# Side-chain swaps in a nanobody designed against a transposase zinc-ribbon protein

The target is a transposase zinc-ribbon domain protein from Methanobrevibacter: MPRNNNESINLNLPNEEHSIELFRKIRWSEGVYCPKCHSFHVEKRGPQGRIHRYQCKDCNTNFSDFTNTIFQNSQTPIGTMFYILFNLKNKKTSQLAKETGLTRQTIYRVKKLFKEKTQTEQKIKN

The starting nanobody, numbered sequentially rather than by an antibody scheme, is: DVQLQESGGGLVQAGGSLRLSCAASGSILDLYLLGWWRQAPGKEREFVARISTWQPTDLADSVKGRFTISIDSAENTLALQMNRLKPEDTAVYYCFAVDFDSYWGQGTQVTVSS

Structure prediction before any mutation:
Amino acid sequence: MPRNNNESINLNLPNEEHSIELFRKIRWSEGVYCPKCHSFHVEKRGPQGRIHRYQCKDCNTNFSDFTNTIFQNSQTPIGTMFYILFNLKNKKTSQLAKETGLTRQTIYRVKKLFKEKTQTEQKIKN
Amino acid sequence: DVQLQESGGGLVQAGGSLRLSCAASGSILDLYLLGWWRQAPGKEREFVARISTWQPTDLADSVKGRFTISIDSAENTLALQMNRLKPEDTAVYYCFAVDFDSYWGQGTQVTVSS
């Protein structure tokens, strides 16, 4: 049984196509770069559906909008993932699970991945 | 619009350390992507480090093992700890952040003498 199909309790989940476009804008705000060697010498390859594909011309790595992210190989739609991100501070894990149709364990895993952004060197400051 | 301001640059001898800070006018925890770039005279901007909500922290190969990127939520700052500095690290260092728009700081000069 899919965890994030239309059977979930979902009032305001973002449109999946719009969510992918928004993620692409945010991720590539510095320009499209190779996730392996960080080169900006990148050639756009033809899309596969709504996902853009690229090849690094310096190291020949092929990659996509989702390569080396929590979205790579995810069964959870990007719109659902963004909903969780936008409500992480304002909604409890149980409510997010109810609204998205995902398990509480899945919500916890997503929250854990976001901890890297909020990690601080508080031990250095203290 | 988010305003970014770097501090902590200066002159240091090779082998030394500096800690750069980037203050944000809004809550730094509302930004999805944060990072540092640098630009030496006559060269294009070069990626140094980034931290985001969707991937592990990422560092340029040239600074791995020497630089650390972090967020200090109590101070509402992004930090770059730079150790074992080399003359090749001499550059203006820019803070970079993204929510749905991208923002750049004005830069802070780091000069590493031999």
């Amino acid at each position: 049984m899919p965890r994030n199909n239309n059977e979930s309790i979902n009032l305001n989940l973002p449109n999946e196509e719009h969510s992918i476009e928004l993620f692409r804008k945010i991720r590539w705000s510095e320009g499209v770069y190779c996730p392996k060697c960080h080169s900006f010498h990148v050639e756009k390859r033809g899309p596969q559906g709504r996902i853009h594909r690229y090849q690094c011309k310096d190291c020949n790595t092929n990659f996509s909008d989702f390569t080396n992210t929590i979205f790579q190989n995810s069964q959870t739609p990007i719109g659902t993932m963004f909903y969780i991100l936008f409500n992480l501070k304002n909604k409890k894990t149980s409510q997010l699970a109810k609204e998205t149709g995902l398990t509480r364990q899945t919500i916890y895993r997503v929250k854990k991945l976001f901890k890297e952004k909020t990690q601080t060197e508080q031990k250095i400051k203290n | 619009d988010v305003q970014l301001q770097e501090s902590g640059g200066g002159l240091v001898q090779a082998g030394g350390s500096l800690r750069l800070s980037c203050a944000a006018s809004g809550s730094i925890l509302d930004l999805y992507l944060l990072g540092w770039w640098r630009q030496a005279p006559g060269k294009e901007r070069e990626f140094v480090a980034r931290i985001s909500t969707w991937q592990p922290t990422d560092l340029a190969d040239s600074v791995k093992g020497r630089f650390t990127i972090s967020i200090d939520s109590a101070e509402n700052t992004l930090a770059l700890q730079m150790n074992r500095l080399k003359p090749e690290d001499t550059a203006v260092y820019y803070c970079f952040a993204v929510d749905f728009d991208s923002y750049w700081g004005q830069g802070t000069q780091v000069t590493v003498s031999s």

All structures and outcomes here are computed predictions, with nothing measured in a lab.

1. Swapping the binder's aspartate 99 to leucine and phenylalanine 100 to lysine, both in CDR3, gives a large predicted loss against the starting design, our first reference. Phe100 lies against the target's Leu22 and Ile26, while Asp99 only grazes Ile26. The variant has no reliable placement on the target, and either swap could be responsible.

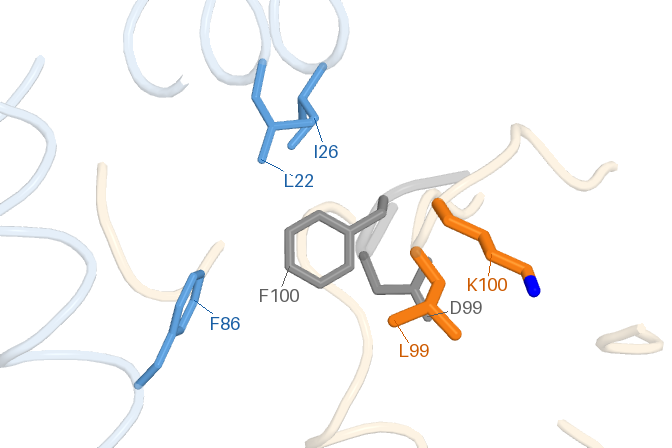
Phenylalanine 100 to lysine and aspartate 99 to leucine near target Leu22, Ile26 and Phe86, with old side chains gray, new ones orange and target residues blue. Here and below, any dashes link polar atoms that lie close in one sampled model; the text counts only contacts that most of the models share.

2. With tryptophan 54 to phenylalanine in CDR2, predicted affinity increases, and this variant becomes the reference. Tryptophan touches the target's Phe23, Ile26, Arg27, Thr69 and Phe71. Phenylalanine keeps Phe23, Phe71 and a backbone hydrogen bond with target Ile70, and reaches Phe82 and Leu85. The smaller ring probably fits this hydrophobic pocket better. Nearby, binder Tyr32, Leu33 and Gln55 gain contacts with target Leu85, Ile26 and Arg27, respectively.

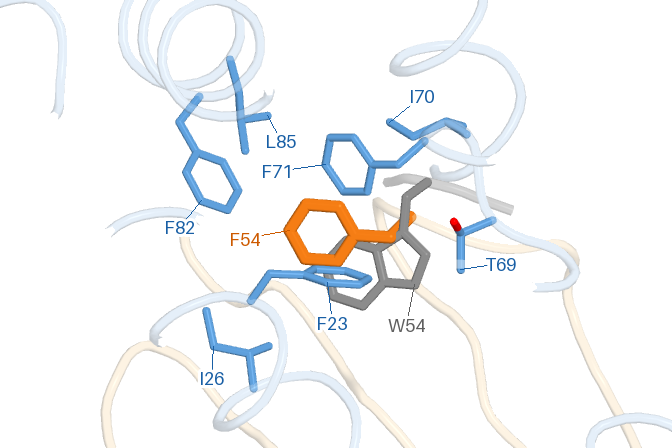
Tryptophan 54 to phenylalanine among target Phe23, Ile70, Phe71, Phe82 and Leu85.

3. Leucine 34 to methionine in CDR1 and phenylalanine 100 to arginine in CDR3 bring a predicted gain, and both carry forward. Neither residue at 34 consistently touches the target. Arg100 keeps a backbone hydrogen bond to target Lys25 but gives up much of the ring's packing against Leu22, Ile26 and Phe86, and binder Gln55 loses its bond to Arg27. The contacts do not explain the gain, though evidently position 100 need not be aromatic.

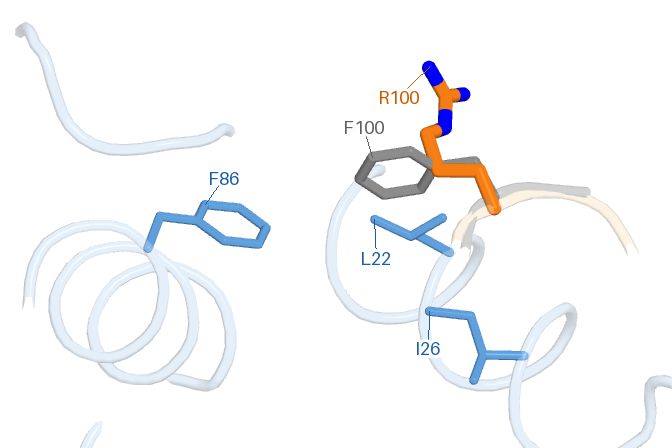
Phenylalanine 100 to arginine beside target Leu22, Ile26 and Phe86.

4. Changing tyrosine 32 to phenylalanine in CDR1 and serine 102 to aspartate in CDR3 is predicted to make binding much worse. In the reference, Tyr32 rests against the target's Ile26, Leu85 and Phe86, and Ser102 brushes Ser29. The variant cannot be placed with confidence. The missing hydroxyl or the added negative charge might be the cause; this pairing cannot separate them.

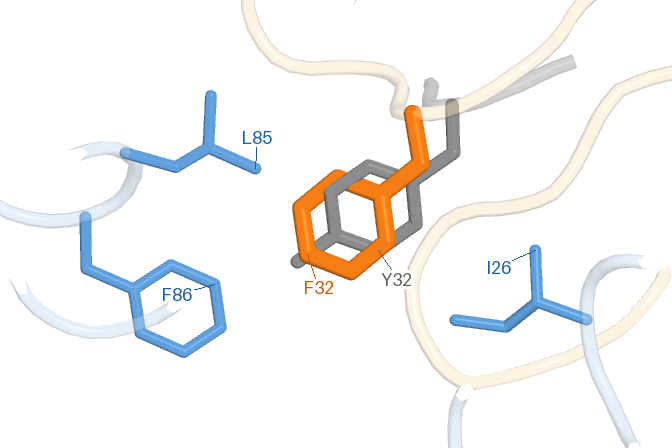
Tyrosine 32 to phenylalanine beside target Ile26, Leu85 and Phe86.

5. For leucine 33 to phenylalanine in CDR1 with aspartate 58 to glutamine in CDR2, the predicted effect is negative. Phe33 keeps the contact with target Ile26 and adds Glu30, while Gln58 still touches target His38 but lacks aspartate's hydrogen bond to it. Binder Phe54 and Gln55 gain contacts with Arg27, yet Phe54 leaves Phe71 and Phe82, and binder Arg50 loses its bond to target Tyr33. The new contacts apparently do not repay those lost.

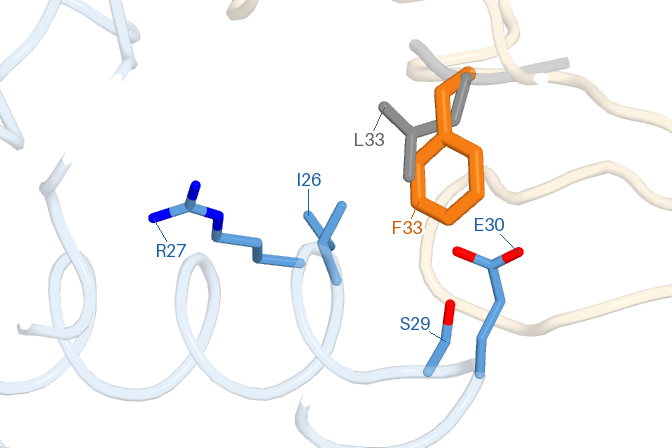
Leucine 33 to phenylalanine near target Ile26, Arg27, Ser29 and Glu30.

6. Valine 98 to lysine, alone in CDR3, causes a large predicted loss. Valine sits against the target's Ile26 and Ser29, and with lysine no dependable complex emerges. A long, charged side chain probably suits this close, partly nonpolar site poorly, since burying a charge costs its favorable interactions with water.

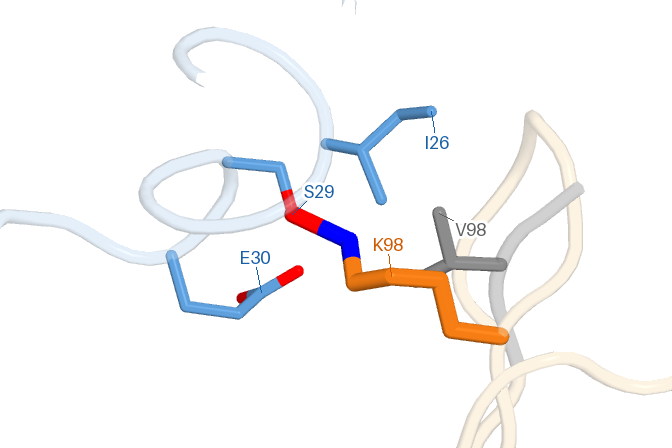
Valine 98 to lysine near target Ile26, Ser29 and Glu30.

7. Predicted affinity decreases sharply with arginine 50 to glycine in CDR2. Arg50 forms a salt bridge with target Glu30 and both hydrogen-bonds to and leans against target Tyr33. Glycine has no side chain to do any of this, and the binder's position becomes uncertain. Since the swap comes alone, it is good evidence that Arg50 is an anchor.

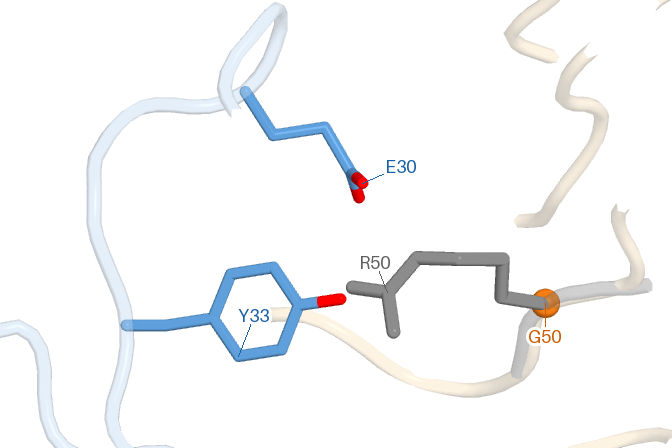
Arginine 50 to glycine, overlaid on the reference pose, with target Glu30 and Tyr33.

8. A variant with serine 52 to alanine and glutamine 55 to leucine, both in CDR2, is predicted to bind far worse. Ser52 hardly reaches target Lys117, whereas Gln55 hydrogen-bonds to target Tyr33 and touches Thr69. No convincing binding mode remains. Leucine's side chain cannot make that hydrogen bond, so it is the likelier cause, though the alanine may contribute.

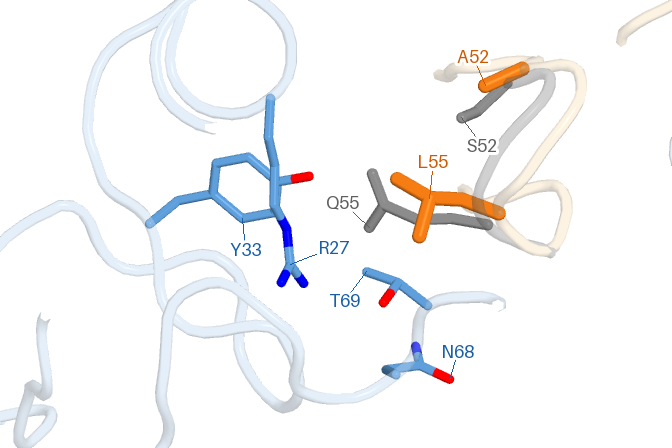
Glutamine 55 to leucine and serine 52 to alanine, overlaid on the reference pose, with target Arg27, Tyr33, Asn68 and Thr69.

9. Isoleucine 51 to threonine and threonine 53 to tryptophan in CDR2 leave predicted affinity about unchanged, so the reference stays. Position 51 loses a faint contact with target Gln122, while Trp53 keeps Phe114 and adds Leu85. Binder Phe54 and Gln55 pick up target Arg27, but binder Leu33, Phe47 and Arg50 lose interactions with Ile26, His38 and Tyr33, respectively. There seems to be room for a large ring, with gains and losses roughly cancelling.

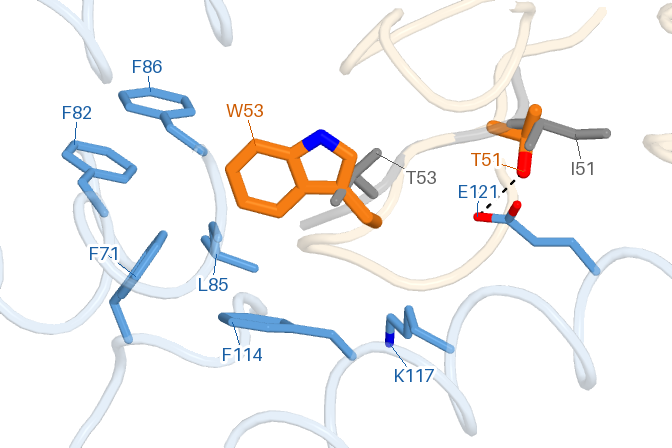
Threonine 53 to tryptophan and isoleucine 51 to threonine near target Leu85, Phe114 and Lys117.

10. Arginine 50 to aspartate with threonine 57 to tyrosine, both in CDR2, has a strongly negative predicted effect. Thr57 only skims target Gln122, but Arg50 holds Glu30 and Tyr33, and the variant finds no trustworthy placement. Aspartate would face Glu30 with a like charge. As glycine already shows, losing the arginine could be enough, whatever the tyrosine does.

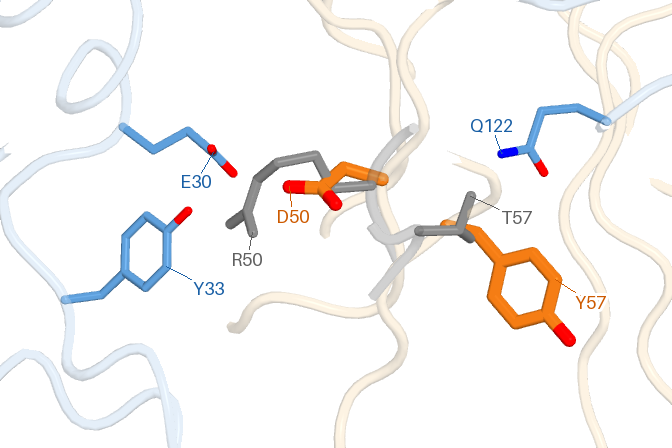
Arginine 50 to aspartate and threonine 57 to tyrosine, overlaid on the reference pose, with target Glu30, Tyr33 and Gln122.

11. Swapping leucine 29 to glutamine in CDR1 and phenylalanine 54 to arginine in CDR2 gives a large predicted loss. Leu29 is peripheral, just reaching target Lys89 and Gln119, while Phe54 nestles among Phe23, Ile26, Phe71, Phe82 and Leu85. The complex is no longer well defined. Putting a charge in that greasy pocket is the more plausible cause, although the swaps are not separated.

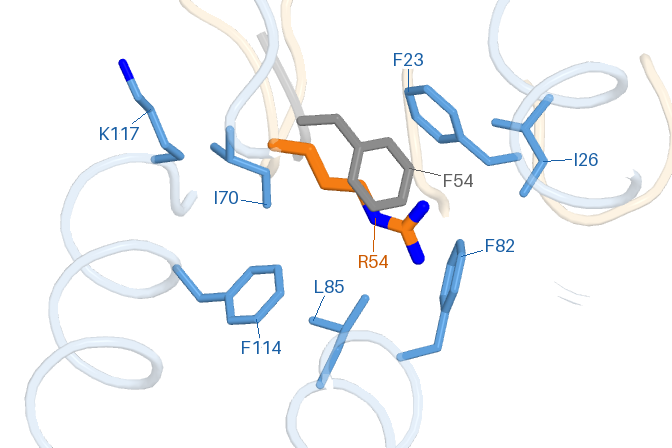
Phenylalanine 54 to arginine, overlaid on the reference pose, with target Phe23, Ile26, Phe82 and Leu85.

12. With phenylalanine 54 to glutamine and proline 56 to glutamate in CDR2, predicted affinity decreases steeply. The swaps remove both the ring in the hydrophobic pocket and the proline resting on target Asn68, and the binder cannot be located reliably. The pocket may disfavor even neutral polar side chains, but losing proline's restraint on the loop could also explain this result.

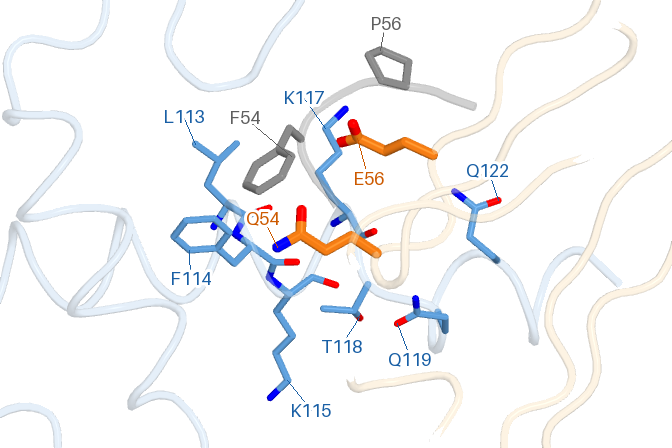
Phenylalanine 54 to glutamine and proline 56 to glutamate, overlaid on the reference pose, with target Phe114, Lys117, Thr118 and Gln122.

13. The variant with leucine 29 to aspartate in CDR1 and glutamine 55 to glutamate in CDR2 is predicted to bind better and becomes the reference. Glu55 keeps the hydrogen bond to target Tyr33 and the contact with Thr69, and adds packing against Tyr33 and a salt bridge to Arg27. Asp29 lightly touches target Lys89 and Lys117, while binder Phe47 loses His38. Both acids face positive residues; the salt bridge is the clearest explanation, but neither swap is tested alone.

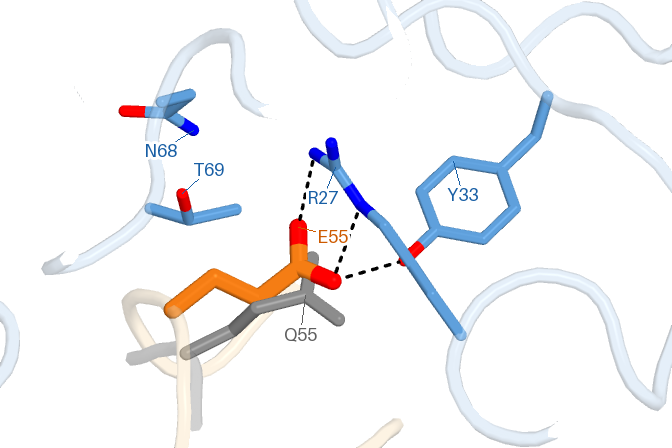
Glutamine 55 to glutamate beside target Arg27, Tyr33, Asn68 and Thr69.

14. Aspartate 29 to serine in CDR1 and isoleucine 51 to aspartate in CDR2 produce a predicted loss. Ser29 drops the light contacts with the target's lysines. Ile51 lies against target Thr120 in this reference, whereas Asp51 only grazes Lys117. The binder shifts, and its Tyr32 gains target Phe86. Removing a charge near the lysines, or adding one in place of a nonpolar contact, could each be costly.

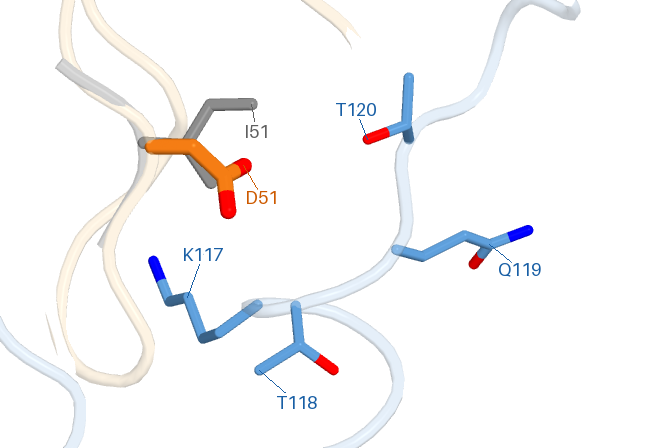
Isoleucine 51 to aspartate near target Lys117, Thr118, Gln119 and Thr120.

15. For leucine 31 to valine in CDR1 and proline 56 to glycine in CDR2, the predicted effect is strongly negative. Val31 lacks leucine's backbone hydrogen bond to target Lys117, and Gly56 leaves Asn68, merely brushing Lys117. Binder Asp29 gains a salt bridge to Lys89, and Thr53 and Glu55 gain packing against Leu85 and Arg27, without rescuing the variant. Glycine may loosen CDR2, while branched valine may alter the CDR1 backbone.

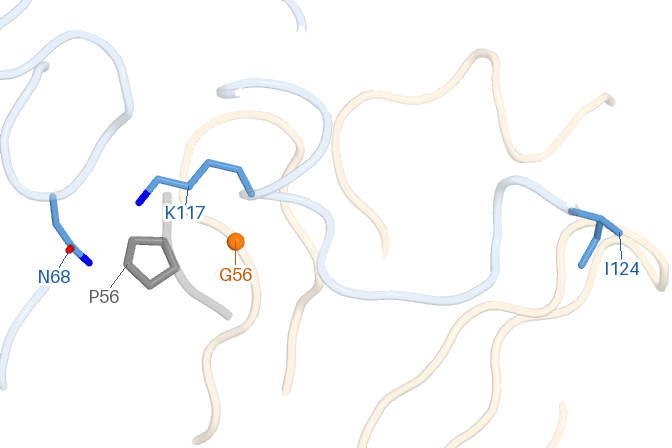
Proline 56 to glycine near target Asn68, Lys117 and Ile124.

16. Predicted affinity decreases greatly with glutamate 55 to leucine in CDR2 and serine 102 to leucine in CDR3. Ser102 has only a marginal contact with target Ser29, but Glu55 supplies the salt bridge to Arg27 and the hydrogen bond to Tyr33. No credible arrangement is found. Leucine at 55 now accompanies large predicted losses with different partner swaps, suggesting that this site needs a polar group.

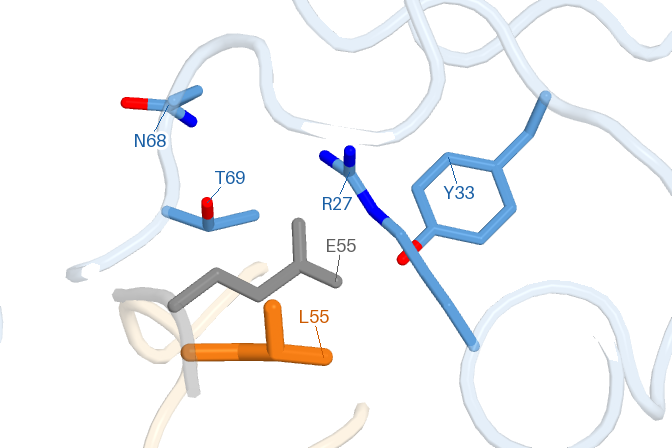
Glutamate 55 to leucine, overlaid on the reference pose, with target Arg27, Tyr33, Asn68 and Thr69.

17. Aspartate 30 to leucine in CDR1 with aspartate 101 to leucine in CDR3 is predicted to bind worse. Asp30 forms a salt bridge with target Lys89 and Asp101 lies just within reach of Lys25; neither leucine keeps a lasting contact. Binder Tyr32 gains Phe86, but Phe54 loses Leu85, Pro56 loses Asn68, and Arg100 loses its backbone bond to Lys25. Acids probably suit these lysine-lined edges better than hydrocarbons do.

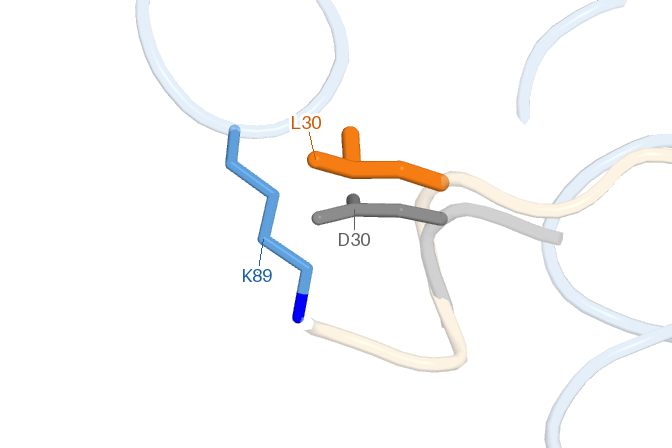
Aspartate 30 to leucine beside target Lys89.

18. Proline 56 to leucine, alone in CDR2, gives a large predicted loss. Proline rests on target Asn68, and with leucine the binder has no clear position. Because leucine is also nonpolar, proline's compact shape or backbone restraint probably matters, perhaps by presenting the neighboring Phe54 and Glu55. The glutamate and glycine variants fit this reading.

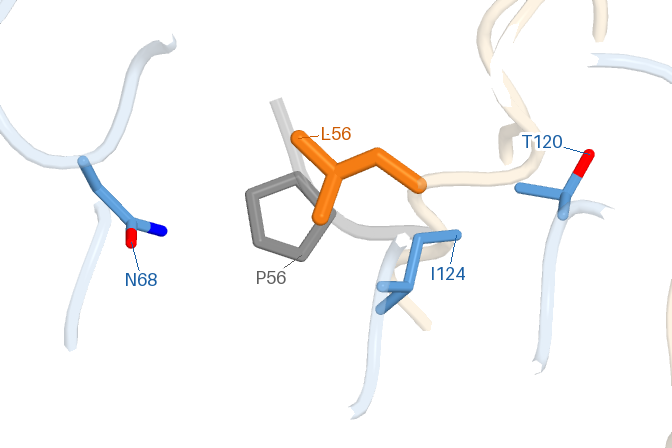
Proline 56 to leucine, overlaid on the reference pose, with target Asn68, Thr120 and Ile124.

The best design overall is variant 13, which has a confidently modelled interface and is predicted to bind far better than the start. It carries leucine 29 to aspartate, leucine 34 to methionine, tryptophan 54 to phenylalanine, glutamine 55 to glutamate and phenylalanine 100 to arginine: DVQLQESGGGLVQAGGSLRLSCAASGSIDDLYLMGWWRQAPGKEREFVARISTFEPTDLADSVKGRFTISIDSAENTLALQMNRLKPEDTAVYYCFAVDRDSYWGQGTQVTVSS

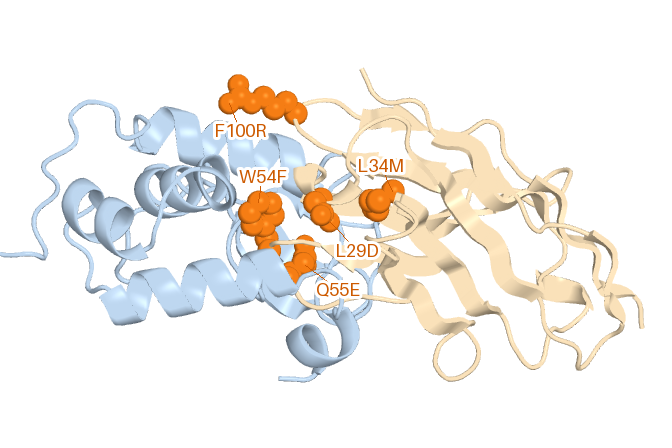
The whole final complex, with the target pale blue, the binder pale orange and side chains that differ from the start as orange spheres.

Against this target, the predictions favor an interface centered on CDR2. Binder position 54 does best with phenylalanine, set among target Phe23, Phe71, Phe82 and Leu85, with its backbone bonded to Ile70. Position 50 favors arginine for target Glu30 and Tyr33, position 55 a polar group such as glutamate for Arg27 and Tyr33, and position 56 proline. Nearby, the binder's Tyr32, Leu33 and Val98 cover target Ile26, while its Trp37 and Phe96 meet Glu30.

At the edges, the predictions lean toward aspartates at binder 29 and 30 near target Lys89, and at 58 for His38, though this evidence comes from paired swaps. Positions 53 and 100 appear more tolerant. They disfavor removing Arg50, replacing Pro56 or putting lysine at 98, and, less directly, a polar or charged residue at 54 or leucine at 55.